Interface mutations in a nanobody designed against a plasmid stabilization system protein

The starting design is a 122-residue nanobody (VHH) modeled against two helical segments and a neighboring strand of its target, a plasmid stabilization system protein from the PVC group.

Target sequence: MARQVRWVSEAIDDLDAIAAYISRDSPTHAAAVVSRMIAAAAELALFPLSCRRVPEWDDDAVRQRIVYSYRLIFRIKGDVIEILAVIHGARMLPDDTRDRG

Starting nanobody: QVQLVESGGGLVQPGGSLRLSCAASGFTGIIIEMGWYRQAPGKQRELVARFLLRTVPFYADSVKGRFTISGDNAKNTVYLQMNSLKPEDTAVYYCNADILDPDSGGGIEDYWGQGTQVTVSS

This is the structural model for those sequences.
Amino acid sequence: MARQVRWVSEAIDDLDAIAAYISRDSPTHAAAVVSRMIAAAAELALFPLSCRRVPEWDDDAVRQRIVYSYRLIFRIKGDVIEILAVIHGARMLPDDTRDRG
Amino acid sequence: QVQLVESGGGLVQPGGSLRLSCAASGFTGIIIEMGWYRQAPGKQRELVARFLLRTVPFYADSVKGRFTISGDNAKNTVYLQMNSLKPEDTAVYYCNADILDPDSGGGIEDYWGQGTQVTVSS
């Protein structure tokens, strides 16, 4: 049974802000980063447990994947992979990330 | 069924203006890119303007400074304000959207409108 990958609206807001930032130098690169991020999220349907847990939390269901310099943060809920956030790798997760979804 | 419905095309004199709109409906996913392509007789379809997500616009060099893309996220609608129109802008204008379908395992599907004719002629 294939898992569904669902982006919460706040994670799309994160991605939109990243694209806006990159596009100041290169709109083409911004599009490539968005495309890669979406593909990376879709790949999580296959082996989501192979990704490490987020270091900020003690929660086996919340994991991350590094994509370029960004952390793709997701939660495993049965057959659904929820994309919770996309943040720069040097940043700490916002306190409200756990409440997303 | 996903539908993209264009409106606002027509006949206009050189130097005039038109505003195209495209409304997307019939889906539950997220619009990743949405915008406008055009095709003149005997030519290949070319990008005019499109949004990446909600804030990053792209324009073809030939329309920069004359055309402006804008959006209304609540209505899943994009607009193309076309100013200082030239005969070279004559074409069928097609709305296009890449939509992330939550039920397809995170896949993106590509949709096209039926097109609206823009004619710039004295």
């Amino acid at each position: 049974m294939a898992r569904q990958v669902r982006w919460v609206s706040e994670a799309i807001d994160d991605l939109d802000a990243i694209a806006a930032y990159i596009s100041r130098d290169s709109p083409t690169h911004a599009a490539a980063v968005v495309s890669r991020m979406i593909a990376a999220a879709a790949e999580l349907a296959l082996f989501p447990l192979s990704c490490r847990r987020v270091p900020e939390w003690d929660d086996d269901a919340v994991r991350q994947r590094i994509v370029y310099s960004y952390r793709l943060i997701f939660r495993i809920k049965g057959d659904v992979i929820e994309i919770l956030a996309v943040i720069h790798g040097a940043r700490m997760l916002p306190d409200d990330t756990r409440d997303r979804g | 069924q996903v539908q993209l419905v264009e409106s606002g095309g027509g006949l206009v004199q050189p130097g005039g203006s038109l505003r195209l709109s495209c409304a997307a409906s019939g889906f539950t996913g997220i619009i990743i890119e949405m915008g406008w392509y055009r095709q003149a007789p005997g030519k290949q379809r070319e990008l005019v303007a499109r949004f990446l997500l909600r804030t990053v616009p792209f324009y073809a060099d030939s329309v920069k400074g004359r055309f402006t893309i804008s959006g209304d996220n609540a209505k899943n609608t994009v607009y193309l304000q076309m100013n200082s129109l030239k005969p070279e802008d004559t074409a069928v204008y097609y709305c296009n959207a890449d939509i992330l379908d939550p039920d397809s395992g995170g896949g993106i599907e590509d949709y096209w409108g039926q097109g609206t004719q823009v004619t710039v002629s004295s």

Residues are numbered sequentially along each chain, without an antibody numbering scheme. In the nanobody's CDR2, L52, L53, V56 and F58 lie against the target helices, R54 forms a salt bridge with target D13, and both R54 and T55 hydrogen-bond to target D16. From CDR1, I30 meets target I12 and I32 meets target I38. CDR3 places L100 against target W7 and I108 against target I38.

All structures and effects on binding described here are computed, and none has been tested by experiment. Each round mutates the parent sequence, meaning the best design so far, and is judged against it.

Round 1 makes I30→Y in CDR1, where the isoleucine rests against target I12. In this variant, predicted recognition of the target is better, and it becomes the parent sequence. The tyrosine keeps the I12 contact, extends to target W7 and S9, and hydrogen-bonds to the backbone of both. Binder R54 also settles against target D16. The likely advantage is that the ring preserves nonpolar packing while the hydroxyl offers hydrogen bonding that an isoleucine side chain cannot.

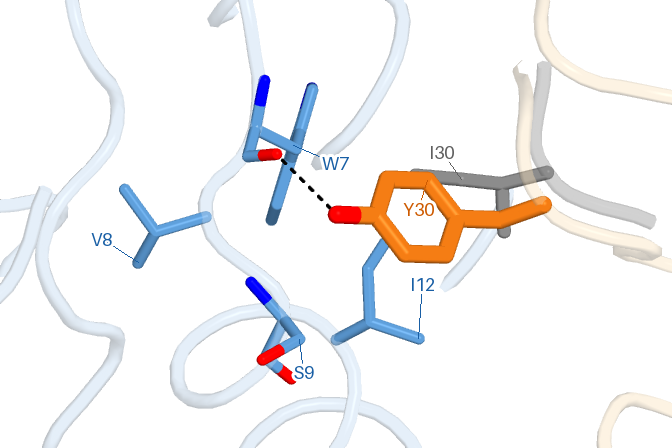
I30→Y with target W7, V8, S9 and I12, showing the old side chain in gray, the new one in orange and the target residues in blue. Here and below, any dashes link polar atoms that lie close in one sampled model; some don't hold up in repeat predictions, and the text doesn't count them.

Round 2 combines T55→R and D103→P. The threonine hydrogen-bonds to target D16, while the aspartate only grazes target Q4. The binder with both mutations is predicted to underperform the parent sequence by a wide margin. R55 trades the hydrogen bond for packing and a salt bridge with D16, and P103 has no stable contact. Arginine may suit this site less well than a small hydroxyl, or proline may distort CDR3; the new salt bridge is evidently not enough.

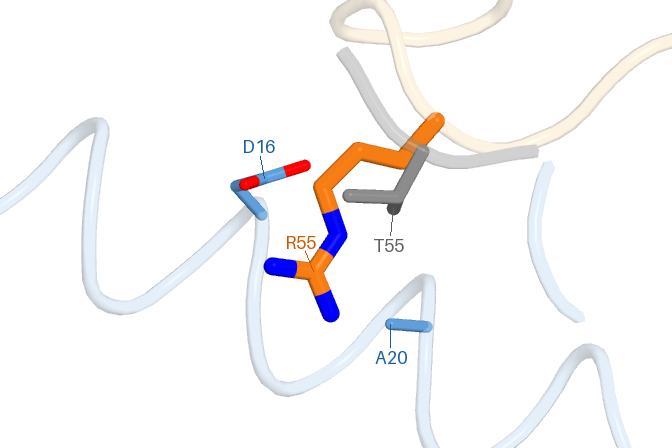
T55→R with target D16 and A20.

Round 3 makes L53→Y, replacing a leucine that sits among target L15, D16 and V34. Taken alone, this variant is expected to bind much less tightly than the parent sequence. It has no reliable placement on the target, so its contacts are unknown. Because the leucine touches both helices, a plausible explanation is that the space between them cannot accept a large ring.

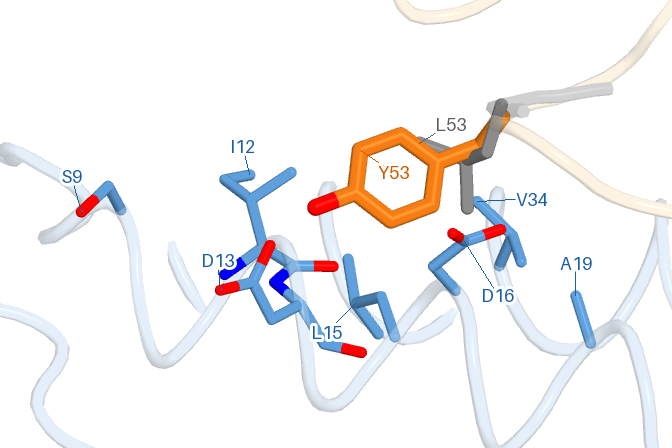
L53→Y laid onto the parent's pose, with nearby target residues including L15, D16 and V34.

Round 4 makes R54→Y. In the current parent, the arginine forms salt bridges with target D13 and D16, and its backbone hydrogen-bonds to D16. Against the target, the variant is predicted to perform far worse than the parent sequence. Its binding geometry is unresolved, but losing a positive charge beside two aspartates is a likely cost.

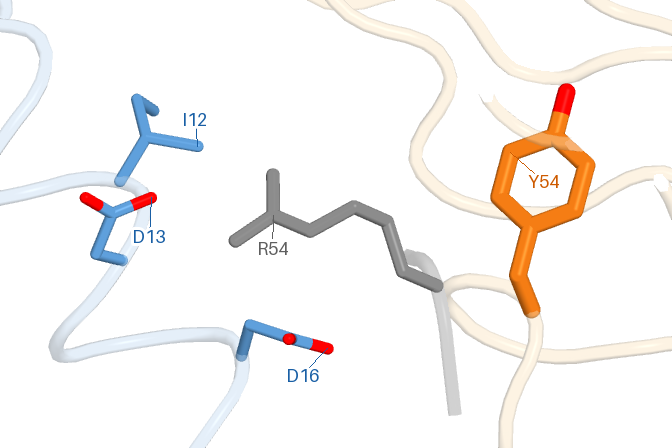
R54→Y with target I12, D13 and D16.

Round 5 examines I32→L with G105→H. The isoleucine contacts target I38, and the glycine brushes target V5 and A42. Predicted binding is greatly diminished by the pair, and no dependable model of the complex emerges. Altered branching at position 32 or added bulk in CDR3 could be responsible.

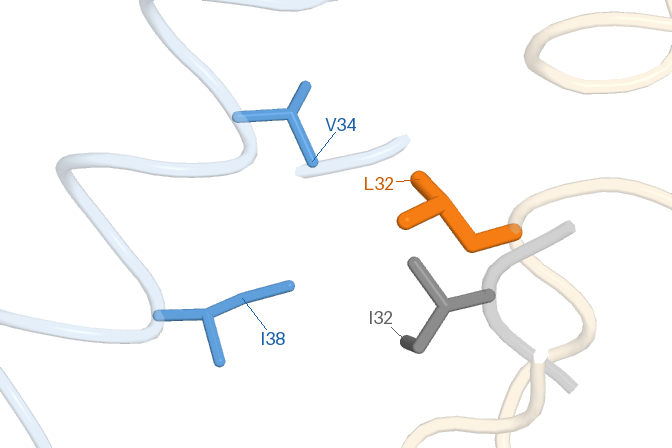
I32→L with target V34 and I38.

Round 6 makes L53→R at the leucine lying against target L15, D16 and V34. In this variant, computed recognition of the target is far poorer, and its position is uncertain. Although D16 is a potential charge partner, the surrounding leucine and valine probably make a poor environment for a long, charged side chain.

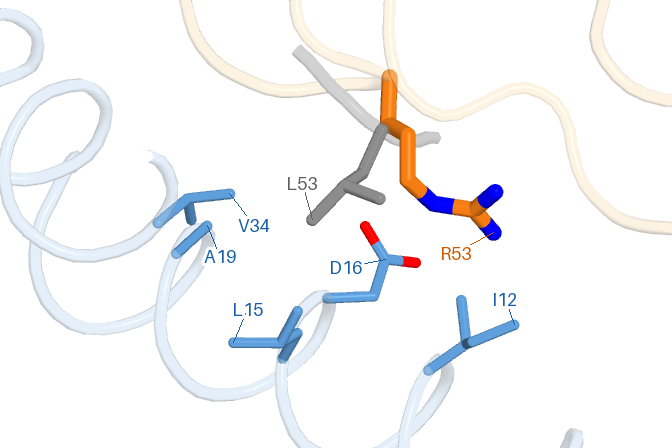
L53→R with target I12, L15, D16, A19 and V34.

Round 7 pairs L100→F with I108→T in CDR3, where the original residues contact target W7 and I38, respectively. The binder with these mutations is predicted to fall far short of the parent sequence and cannot be placed reliably. Phenylalanine may crowd the site, or threonine may provide too little nonpolar surface against I38.

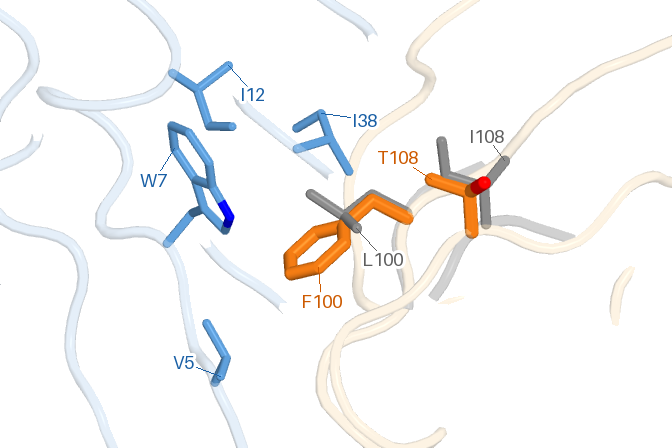
L100→F and I108→T with target V5, W7, I12 and I38.

Round 8 makes R54→K, changing the residue that pairs with target D13 and D16. By prediction, this variant may well bind as tightly as the parent sequence, which is retained. Lysine keeps the D13 salt bridge, along with the packing and backbone hydrogen bond to D16, but loses the D16 salt bridge. A positive charge that reaches D13 therefore appears sufficient.

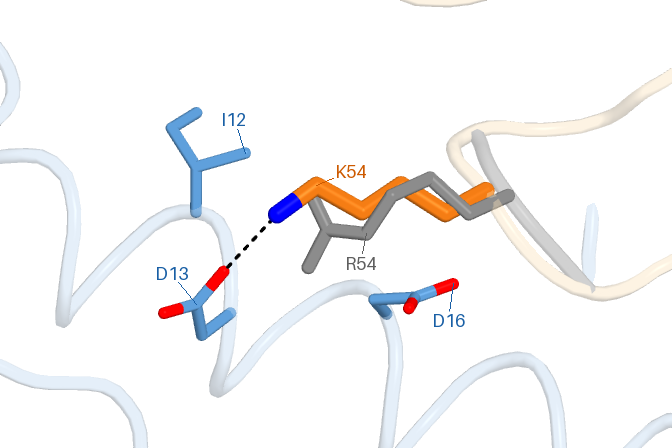
R54→K with target I12, D13 and D16.

Round 9 makes I32→P at the CDR1 contact with target I38. Against the target, the variant is expected to perform much worse than the parent sequence. Its contacts cannot be assigned. Proline is shorter, lacks a backbone amide hydrogen and restricts the chain, so it could disturb both the packing and the shape of CDR1.

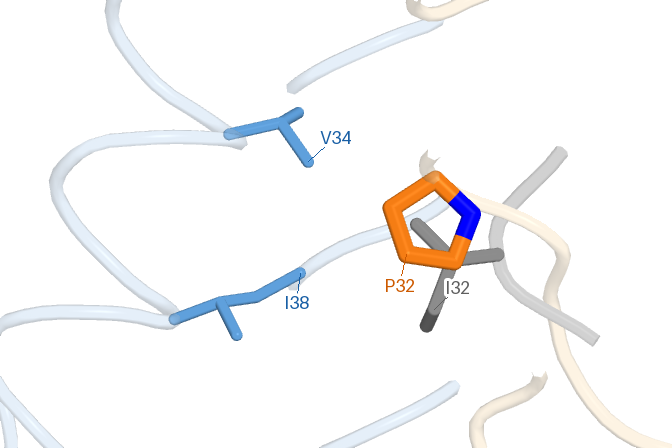
I32→P with target V34 and I38.

Round 10 examines L53→E with G106→R. The leucine meets target L15, D16 and V34, while the glycine lightly touches target V5, I38 and A42. Modeled binding is sharply diminished, with no well-defined arrangement of the complex. Glutamate would bring a negative charge into a largely nonpolar site next to D16, although the bulky arginine may also contribute.

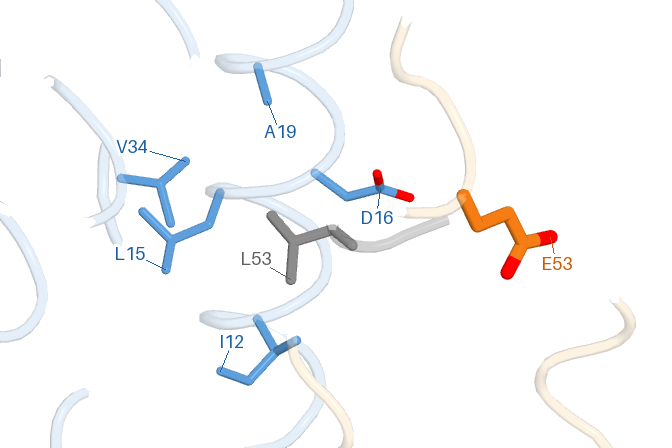
L53→E laid onto the parent's pose, with target I12, L15, D16, A19 and V34.

Round 11 makes L52→F, where the leucine lies over target A30, A31 and V34. In this variant, predicted recognition is much poorer, and the docking is uncertain. The small alanines probably let the helix approach closely, leaving room for leucine but not for a rigid aromatic ring.

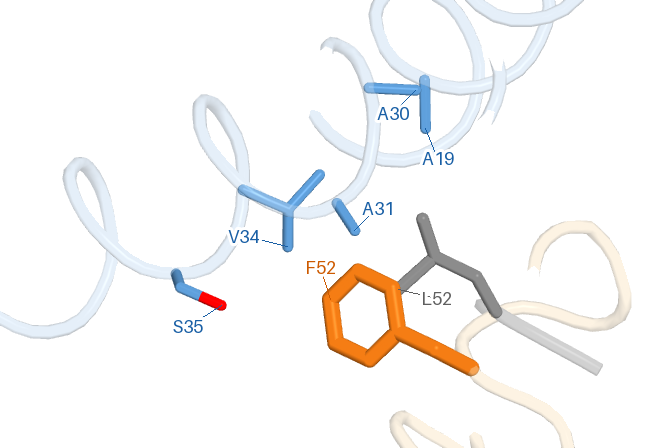
L52→F with nearby target residues including A30, A31 and V34.

Round 12 combines I32→L, at the contact with target I38, and L53→M, at the contact with target L15, D16 and V34. The binder with both is predicted to underperform the parent sequence severely and has no trustworthy pose. Both replacements are nonpolar and similar in size to the originals, which suggests that shape matters at one or both sites.

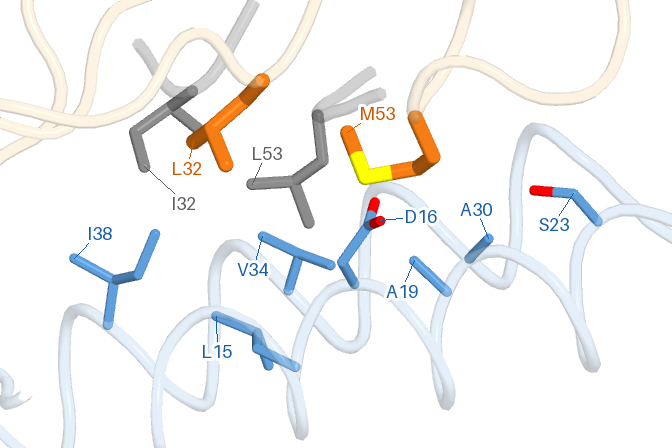
L53→M and I32→L with target residues including L15, D16, V34 and I38.

Round 13 makes G105→N at a glycine that skims target V5 and A42. Taken alone, this variant is expected to bind about as tightly as the parent sequence, and it is not carried forward. Asparagine makes only glancing contacts with target A2, R3, Q4, A42 and A45, consistent with a peripheral position.

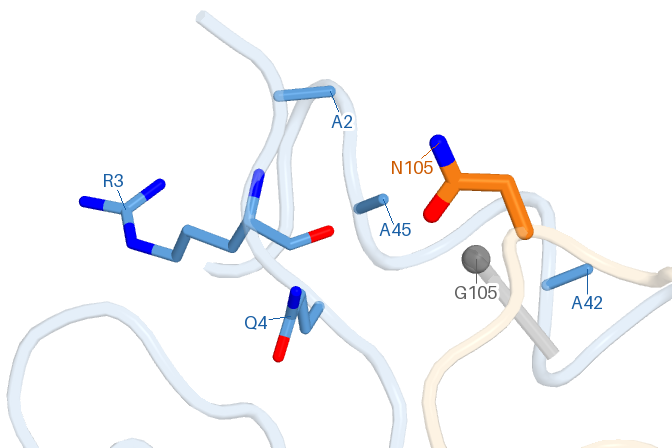
G105→N with target A2, R3, Q4, A42 and A45.

Round 14 makes R54→P. The arginine engages target D13 and D16 through its charge, and D16 through its backbone as well. The variant is computed to perform far worse than the parent sequence, and its interface is undefined. Proline has neither a charge nor an amide hydrogen, so both kinds of interaction are presumably lost.

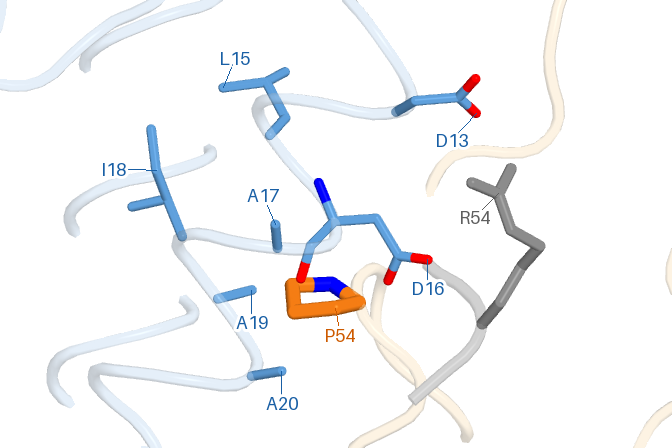
R54→P laid onto the parent's pose, with nearby target residues including D13 and D16.

Round 15 examines T55→A at the threonine that hydrogen-bonds to target D16. Predicted binding is greatly diminished by it, and the nanobody has no clear placement. Alanine lacks the hydroxyl, so this result and round 2 both fit a need for a short hydrogen-bonding side chain here.

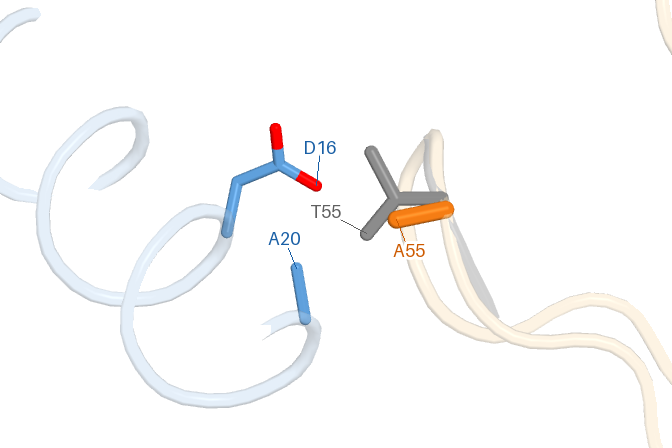
T55→A with target D16 and A20.

Round 16 pairs P102→Y with G105→T. The proline has marginal contact with target V5 and R6, as the glycine does with target V5 and A42. In this variant, predicted recognition is better, and both mutations enter the parent sequence. Y102 lies against target R6 and hydrogen-bonds to the backbone of target W7, while T105 makes no persistent contact. The tyrosine's hold on the strand is the likelier explanation, but neither mutation is tested alone.

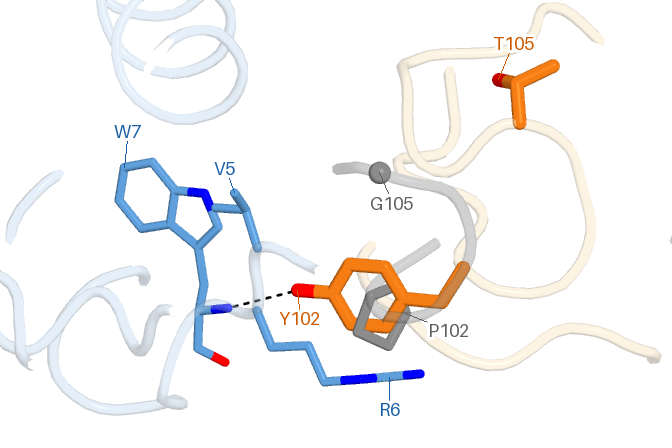
P102→Y and G105→T with target V5, R6 and W7.

Round 17 makes S104→G at a CDR3 serine without lasting target contact. The binder with this mutation is predicted to roughly match the parent sequence, which keeps its serine. Glycine makes no stable contact either, suggesting that this side chain contributes little.

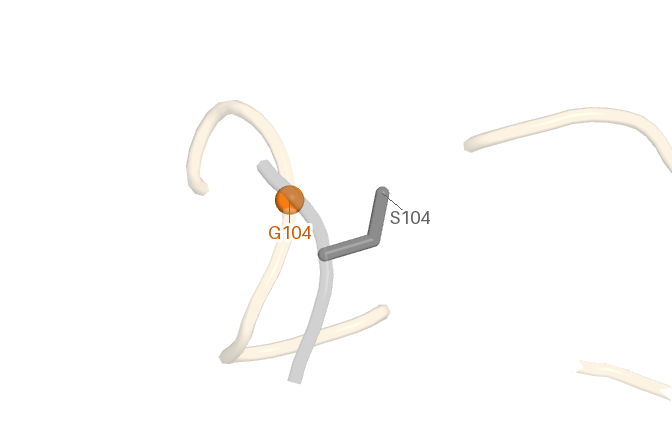
S104→G, with no target residue close enough to be drawn.

Round 18 combines V56→M and F58→Y. The valine contacts target A19 and S23, and the phenylalanine rests on target P27. This variant is expected to bind far less tightly than the parent sequence. Y58 still meets P27, but M56 finds no consistent partner. Binder T55 loses a hydrogen bond to target D16 and gains contact with target A19 and A20, while binder Y30 loses its packing and hydrogen bond with target S9. The longer methionine may fit poorly and shift the interface, though a role for Y58 cannot be excluded.

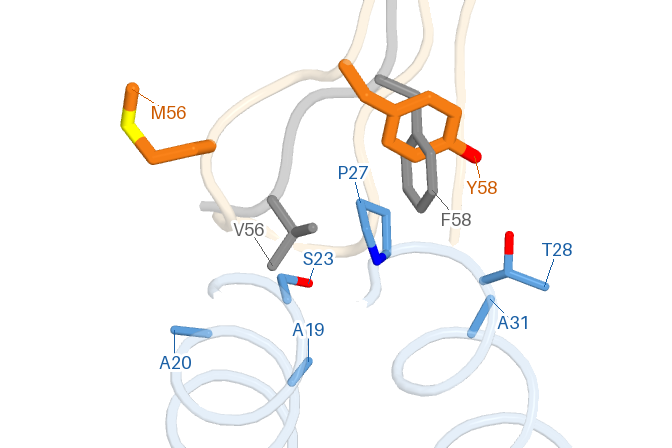
V56→M and F58→Y with target residues including A19, S23 and P27.

Round 19 pairs I32→F with L100→I. The isoleucine lies against target I38, and in the current parent the leucine only grazes target W7 and I38. The variant is predicted to perform far worse than the parent sequence, with no reliable bound structure. Crowding by the ring at position 32 is plausible, but the two mutations cannot be separated.

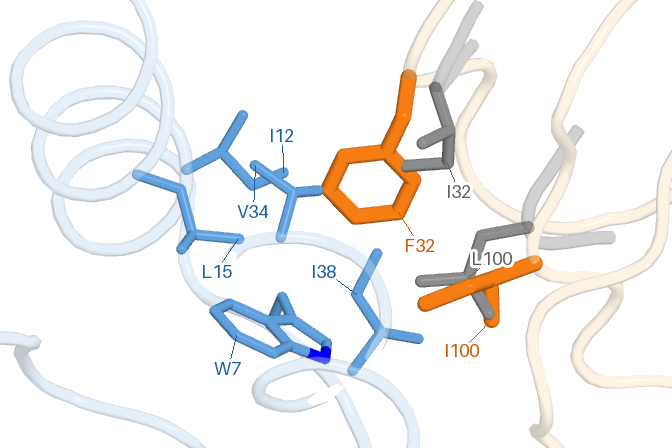
I32→F and L100→I with target W7, I12, L15, V34 and I38.

The best design overall comes from round 16 and carries I30→Y, P102→Y and G105→T. Its predicted binding is far better than that of the starting design, and its interface is modeled with moderate confidence.

Final nanobody: QVQLVESGGGLVQPGGSLRLSCAASGFTGYIIEMGWYRQAPGKQRELVARFLLRTVPFYADSVKGRFTISGDNAKNTVYLQMNSLKPEDTAVYYCNADILDYDSTGGIEDYWGQGTQVTVSS

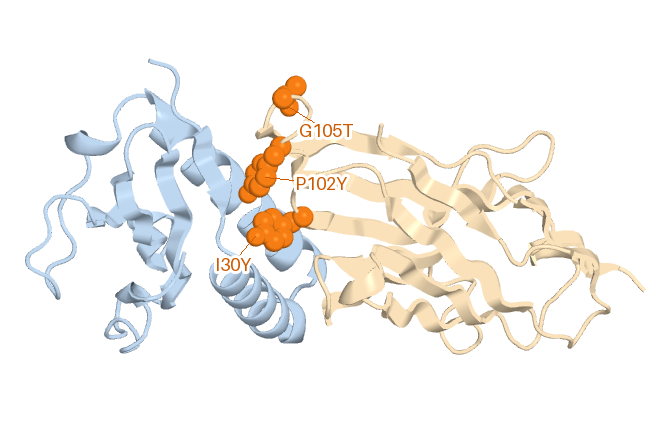
The whole final complex, with the target in pale blue, the binder in pale orange and the side chains that differ from the start as orange spheres.

The predictions favor a binder that preserves a close fit to the target helices and adds contacts along the neighboring strand. On the helices, this means branched aliphatic side chains: binder L52 against target A30, A31 and V34, and binder L53 against target L15, D16 and V34. The favored design also keeps I32 and I108 on target I38, V56 on target A19 and S23, and F58 on target P27, although I108, V56 and F58 are varied only in paired mutations. Target D13 and D16 are best matched by arginine or lysine at binder position 54 and threonine at 55, with their backbone hydrogen bonds intact. Near the strand, tyrosine at 30, and probably at 102, usefully combines packing with hydrogen bonds to the target backbone.

The predictions argue against aromatic rings at binder positions 52 and 53, charge at 53, proline at 32 or 54, and loss of the positive charge at 54 or the hydroxyl at 55. Even conservative exchanges against the helices carry risk, whereas peripheral positions 104 and 105 appear to accept modest changes.